User: The target is a bacterial HU family DNA-binding protein: MSKVHALKKEGRFSFADLGTFSVTERAARKGRNPATGEPIKIKASKSVRFKPAPALKEQIAKVKLKK

The starting design is an 84-residue minibinder: SEEDEVKRLAKRLLRKIDETYDRVKKKKNSGDGDSEDLEILLALLEAIYKVFVEYIKEVKDNPEAQLKIIKPLLELVEIIDEDQ

Folding the sequences together gives this model.
């Protein structure tokens, strides 16, 4: 099945024990260059955000505790 | 060893992301296919790369945990690549 199709129609999908990818849309706006702090134009765009699943969070926590 | 596998699969993941991104971007720029679908796909590939970079640092020095991040991401990129 196409993951792009699910992402477009549902706005999100989850994959394995990794987490959920969701579509986000940003309107055109003024932003800042993070390196210099100077204002820049940011065109309207689509992006994808990731939210980790509990299983991934638990794996990371286990690694950090053993250190 | 798991350390060798991490290096091999991480290189493959990064190469596959880059190759797939370039092919989809060329397809979008040439007007081939649905422009909105291709834009979402480019954004998804960028997100996959960011997840790799961000989360591999969280499990630095732990090859077993690194593979648990790398393998699903590589599988996802390969699925995207097959669909294009």
């Amino acid at each position: 099945m196409s993951k792009v199709h699910a992402l477009k129609k549902e706005g999100r999908f989850s994959f394995a024990d990794l987490g959920t990818f969701s579509v986000t849309e940003r309107a055109a706006r003024k932003g800042r260059n993070p390196a210099t702090g100077e204002p820049i134009k940011i065109k309207a765009s689509k992006s994808v955000r990731f939210k980790p699943a509990p299983a991934l969070k638990e794996q990371i926590a286990k690694v950090k505790l053993k250190k | 060893s798991e350390e060798d596998e991490v290096k091999r699969l991480a290189k493959r993941l990064l190469r596959k992301i880059d190759e797939t991104y370039d092919r989809v971007k060329k397809k979008k720029n040439s007007g081939d296919g649905d422009s909105e679908d291709l834009e979402i796909l480019l954004a998804l590939l960028e997100a996959i790369y960011k997840v790799f970079v961000e989360y591999i640092k969280e499990v630095k020095d732990n090859p077993e945990a690194q593979l648990k991040i790398i393998k699903p991401l590589l599988e996802l990129v390969e699925i995207i690549d097959e669909d294009q």

Where do they meet?

Expert: Binder helices 2 and 3 cover a hydrophobic patch formed by target strand residues Phe13, Phe15, Leu18, Phe21, Val48 and Phe50, flanked by helical Leu7, Leu56 and Ile60. Target Lys8, Lys46 and Lys64 offer charges at the rim. Every structure and outcome here is computed, with nothing measured experimentally.

User: What do the binder mutations p.Glu36Asn and p.Tyr55Met do?

Expert: Computed binding goes down sharply, and no reliable pose emerges. In helix 2, Glu36 originally pairs with target Lys46, while Tyr55 spans target Phe50, Pro52, Leu56 and Ile60. Losing either the charge or the broad ring could matter.

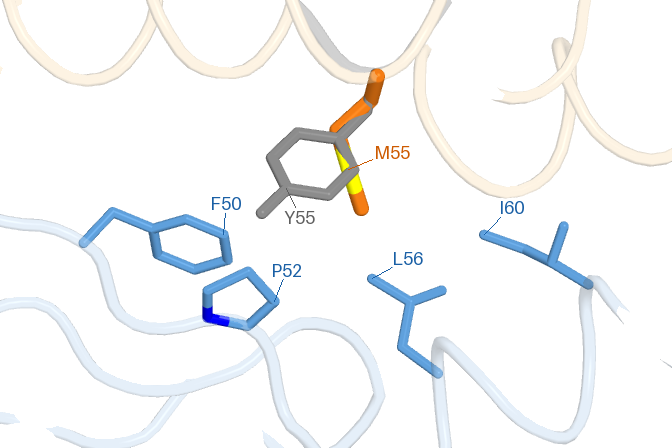
p.Tyr55Met near Phe50, Pro52, Leu56 and Ile60, with the old side chain gray, the new orange and target residues blue. The close-ups each come from a single predicted structure, whose polar contacts are dashed; a bond that most other predictions lack is treated as absent in the text.

User: And p.Asp37Glu with p.Leu44Ile?

Expert: The modelled interface deteriorates. Glu37 keeps the salt bridge to target Lys8 but leaves Val4. Leu44 reaches target Leu7, Phe13, Phe21 and Val48, whereas isoleucine, branching nearer the backbone, reaches only Leu7.

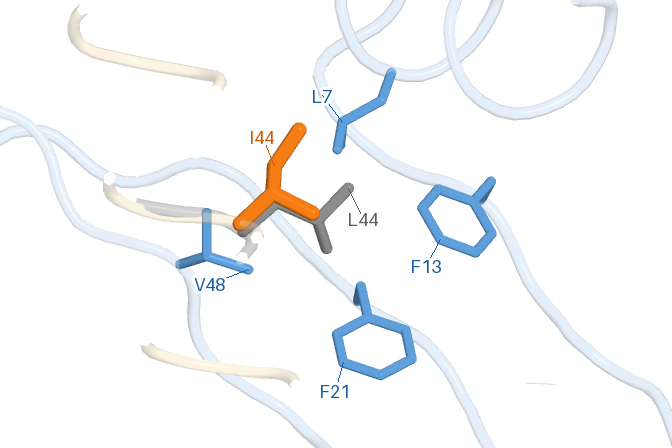
p.Leu44Ile with target Leu7, Phe13, Phe21 and Val48.

User: What about p.Leu38His, p.Pro72Ser and p.Glu78Asp?

Expert: This step is predicted to be harmful. Binder positions 38 and 78 make no lasting target contact either way. In helix 3, Pro72 touches target Phe15 and Leu18, and polar serine keeps only Phe15.

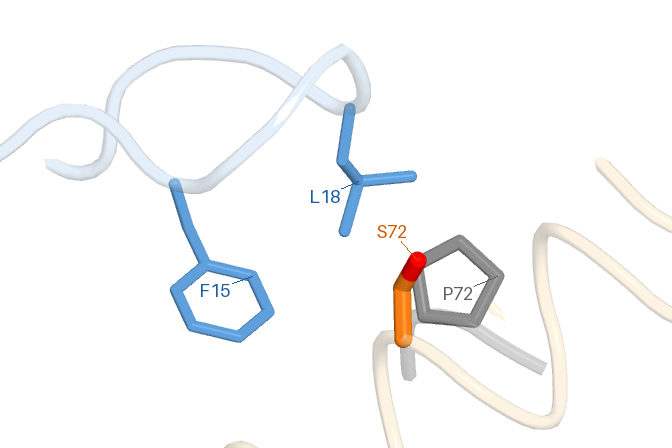
p.Pro72Ser beside target Phe15 and Leu18.

User: How do p.Ala47Leu and p.Leu76Ala fare?

Expert: Computed binding goes down. Leu47 adds target Arg49 and Phe50 to alanine's Phe21 and Val48, but Ala76 loses Phe21, and binder Glu39 lets go of target Lys46. Extra bulk in one spot apparently fails to offset losses elsewhere.

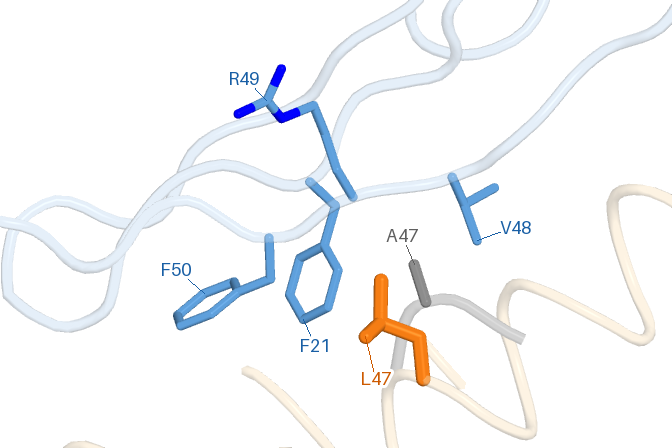
p.Ala47Leu among target Phe21, Val48, Arg49 and Phe50.

User: And p.Leu41His with p.Glu58Ala?

Expert: The pair is predicted to be harmless, though no gain. His41 only grazes target Val4, where leucine packs. Ala58 keeps target Ile60 but loses the Lys64 salt bridge, which therefore seems dispensable. The starting design stays.

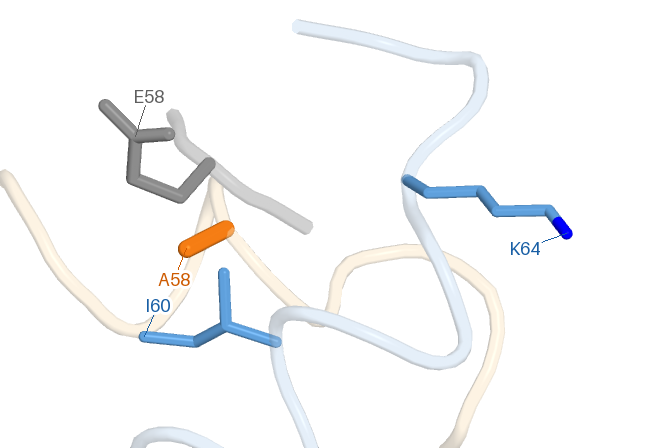
p.Glu58Ala near target Ile60 and Lys64.

User: What happens with p.Ala43Val and p.Leu76Pro?

Expert: The modelled interface deteriorates severely, leaving no trustworthy pose. Ala43 originally lies against target Ser47 and Val48, and Leu76 against Phe13, Phe15 and Phe21. Valine may crowd the strand, and proline may distort helix 3.

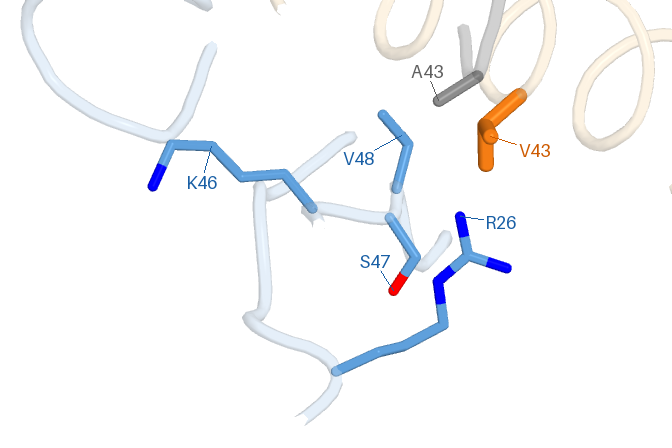
p.Ala43Val with target Arg26, Lys46, Ser47 and Val48.

User: And p.Val51Ile plus p.Tyr55Leu?

Expert: Computed binding drops steeply, without a dependable pose. Both original side chains rest on target Phe50. This second loss of Tyr55 suggests its aromatic ring matters, although neither step changes it alone.

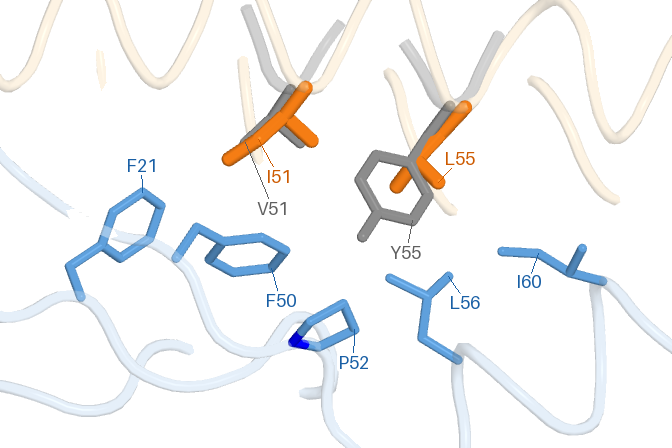
p.Tyr55Leu and p.Val51Ile facing target Phe21, Phe50, Pro52, Leu56 and Ile60.

User: What about p.Asp22Arg and p.Glu75Gln?

Expert: Computed binding goes up, making this the best design so far. Position 22, in helix 1, has no stable target contact, and Gln75 touches target Phe15 as glutamate does. A neutral amide may suit that ring better, but the contacts don't explain the gain.

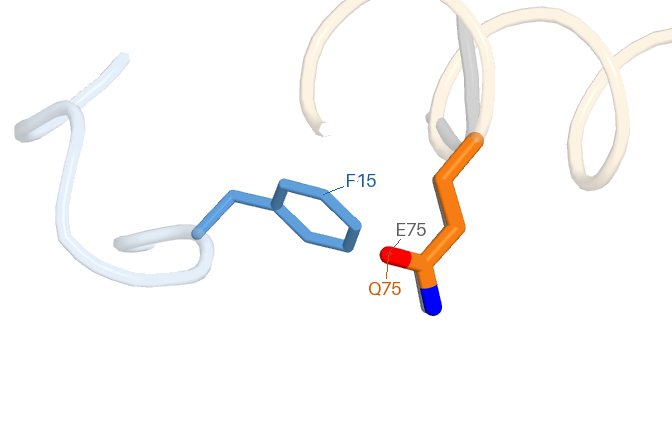
p.Glu75Gln beside target Phe15.

User: Building on that, p.Ile40Val and p.Ala43Lys?

Expert: They are predicted to be harmful. Ile40 touches target Val4, Leu7, Lys8 and Lys46, while shorter valine keeps only Leu7. Lys43 retains alanine's contacts but adds positive charge near target Lys46, whose backbone hydrogen bond with binder Glu39 disappears.

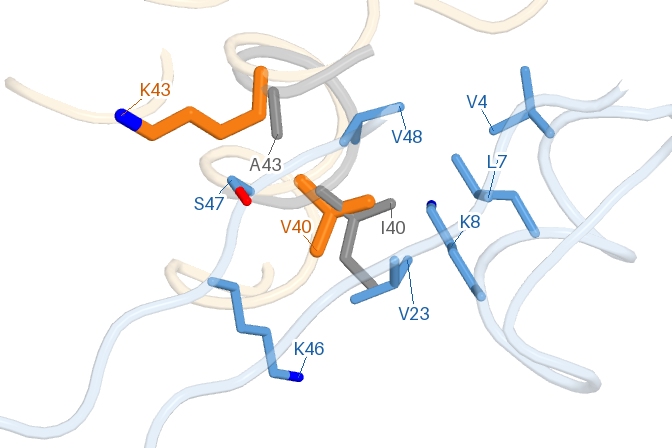
p.Ile40Val and p.Ala43Lys with target Val4, Leu7, Lys8, Val23, Lys46, Ser47 and Val48.

User: And p.Glu36Asp with p.Asp83Ala?

Expert: The modelled interface deteriorates. Asp36 still touches target Lys46. Near the end of helix 3, Ala83 stays against target Met1 but cannot make aspartate's hydrogen bond to its backbone, a plausible cost.

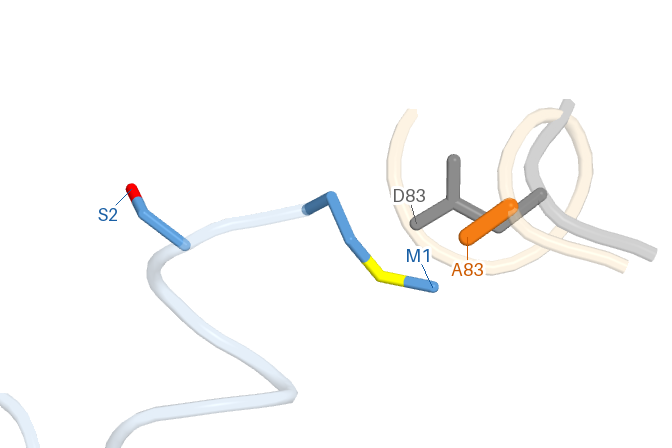
p.Asp83Ala near target Met1 and Ser2.

User: How about p.Val59Leu and p.Pro72Phe?

Expert: Computed binding goes far down. Leu59 keeps target Ile60 but loses Val63. Phe72 touches target Phe15 and Leu18, where proline in this design touches only Leu18. The larger side chains may disturb the fit, since binder Asp37 and Ile40 also leave target Val4.

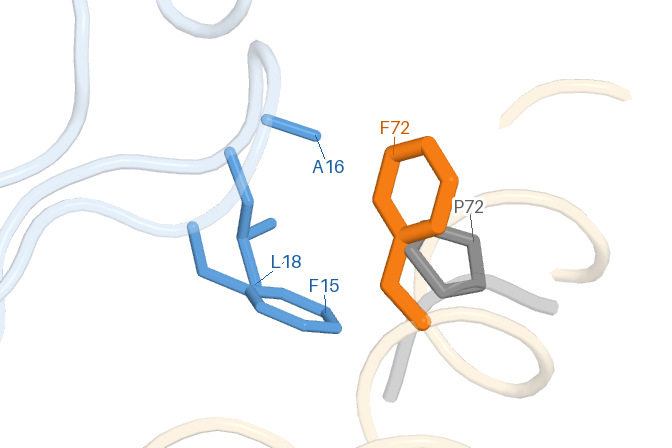
p.Pro72Phe with target Phe15, Ala16 and Leu18.

User: And p.Asp37Tyr, p.Glu58Lys and p.Gln84His?

Expert: The trio is predicted to be harmful. Tyr37 touches target Val4, His5 and Lys8 but forfeits the Lys8 salt bridge. Lys58 replaces attraction to target Lys64 with likely repulsion. Terminal His84 loses a faint contact with target Met1.

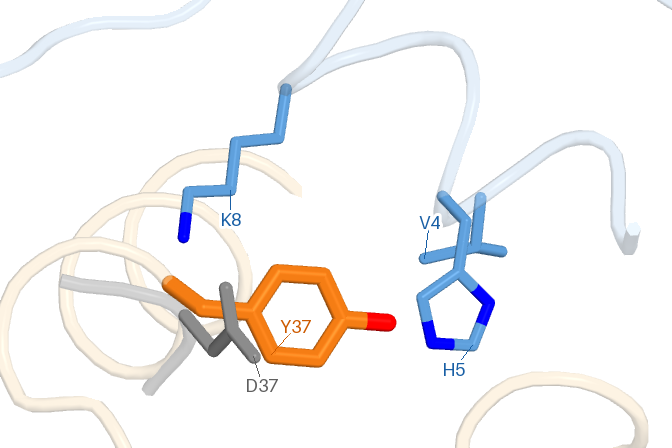
p.Asp37Tyr beside target Val4, His5 and Lys8.

User: What do p.Lys28Phe and p.Ile79Glu do?

Expert: The modelled interface improves, and both carry forward. Position 28, in helix 1, makes no consistent target contact. Glu79 trades isoleucine's packing on target Phe15 for hydrogen bonds to Ser2 and the backbone of Lys3 and Val4. A carboxylate suits the exposed amides at a helix's start, which may explain the gain. Target Lys8 also switches its salt bridge from binder Asp37 to Asp83.

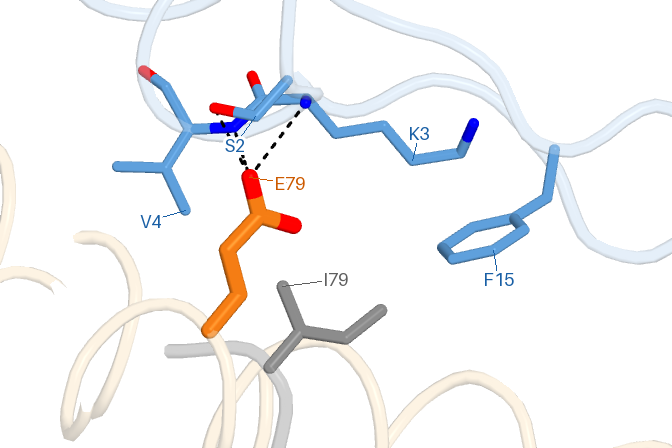
p.Ile79Glu with target Ser2, Lys3, Val4 and Phe15.

User: From there, p.Asp37Gln, p.Ile69Thr and p.Asp83Asn?

Expert: This step is predicted to be very harmful. Gln37 still touches target Lys8, but Asn83 loses the salt bridge, so both acids near that lysine are gone. In helix 3, Thr69 touches target Leu18 instead of Leu56, offering less hydrophobic surface.

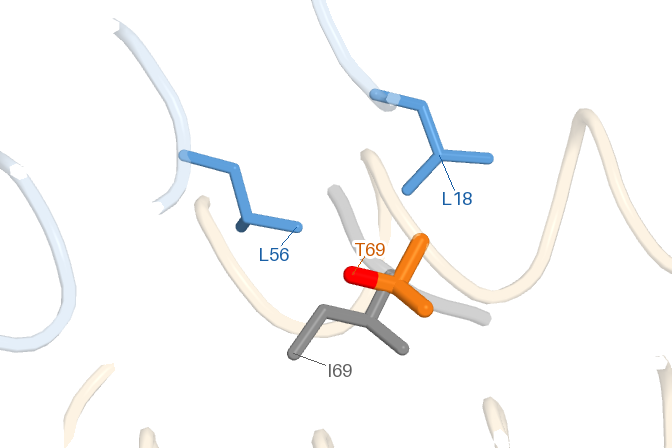
p.Ile69Thr near target Leu18 and Leu56.

User: And p.Ile48Ala, p.Asn62Glu and p.Leu76Ile?

Expert: Computed binding goes up, and all three join the best design so far. Loop residue Glu62 keeps target Val63 and adds a salt bridge to Lys66, a possible source of the gain. Ile76 leaves target Lys3 but holds Phe13, Phe15 and Phe21. Ala48 brushes target Phe21, where isoleucine by now has no lasting contact.

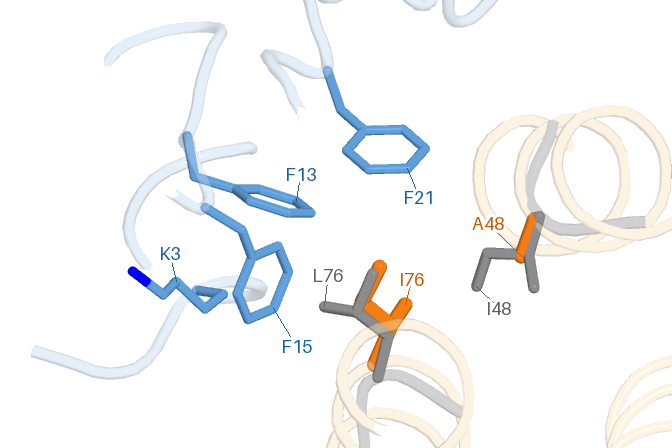
p.Leu76Ile and p.Ile48Ala with target Lys3, Phe13, Phe15 and Phe21.

User: What about p.Glu36Asp with p.Pro72Asn?

Expert: Computed binding is essentially unchanged, and neither is kept. Asp36 still touches target Lys46, while Asn72 keeps Phe15 and loses Leu18. Serine loses that same contact, so it alone probably doesn't explain the earlier decline.

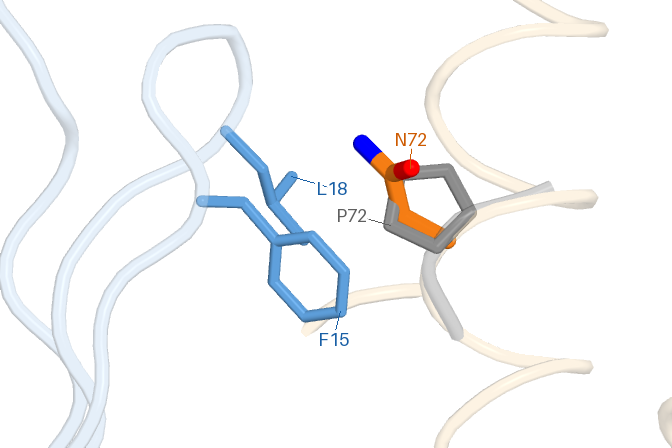
p.Pro72Asn beside target Phe15 and Leu18.

User: And p.Glu58Ile with p.Lys68Met?

Expert: The modelled interface deteriorates drastically, with no credible pose. Beforehand, Glu58 rests on target Ile60, and Lys68 only skims Leu18 and Gln59. Both mutations make charged positions hydrophobic, but those modest contacts don't explain the collapse.

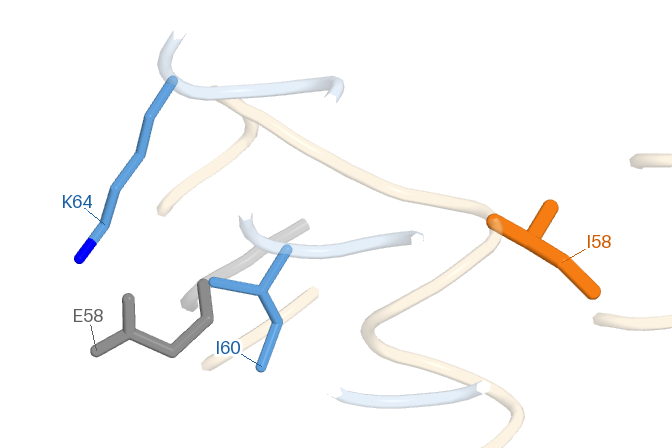
p.Glu58Ile near target Ile60 and Lys64, with the variant overlaid on the earlier design's pose.

User: How do p.Glu36Gln, p.Leu44Ile and p.Gln75Arg fare?

Expert: Computed binding goes down heavily. Gln36 leaves target Lys46, and Ile44 again keeps only Leu7 of leucine's partners. Arg75 barely reaches target Phe15 and brings positive charge near Lys3, while binder Glu79 loses its hydrogen bonds to the target backbone.

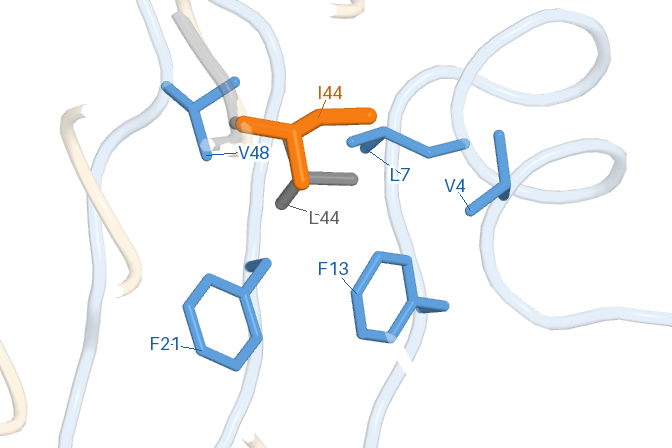
p.Leu44Ile with target Val4, Leu7, Phe13, Phe21 and Val48.

User: Which design is best overall?

Expert: It combines p.Asp22Arg, p.Lys28Phe, p.Ile48Ala, p.Asn62Glu, p.Glu75Gln, p.Leu76Ile and p.Ile79Glu. Its predicted binding is far better than the starting design's, with a confidently modelled interface.

Its sequence is: SEEDEVKRLAKRLLRKIDETYRRVKKKFNSGDGDSEDLEILLALLEAAYKVFVEYIKEVKDEPEAQLKIIKPLLQIVEEIDEDQ

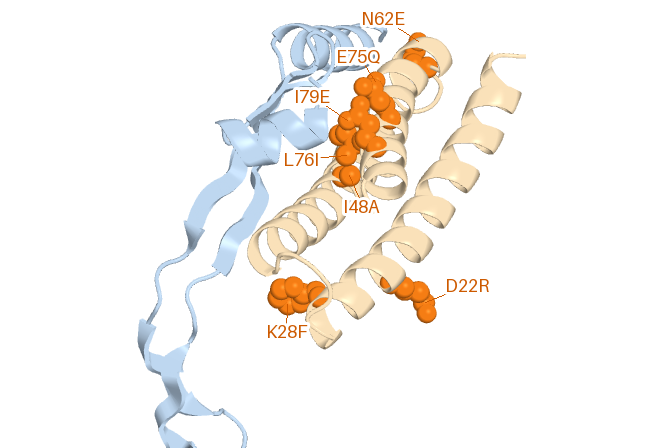
The final complex, with the target pale blue, the binder pale orange and side chains differing from the start as orange spheres.

User: What does this target want from a binder?

Expert: The predictions favor a closely fitted hydrophobic center, though mutations come in groups, so individual roles are inferred. Binder Leu44 and a leucine or isoleucine at 76 cover target Phe13 and Phe21. Aromatic Tyr55 spans target Phe50 to Ile60, supported by binder Ile40, Val51, Val59 and Ile69, with small alanines at 43 and 47.

At the rim, they favor acids: binder Glu79 at the start of the target's first helix, Asp83 by Lys8, Glu62 by Lys66, and Glu36 and Glu39 by Lys46. Neutral Gln75 fits beside target Phe15.

They argue against isoleucine at binder position 44, replacing Tyr55, proline at 76, extra bulk at 43, 47 or 59, and new positive charges facing the target's lysines.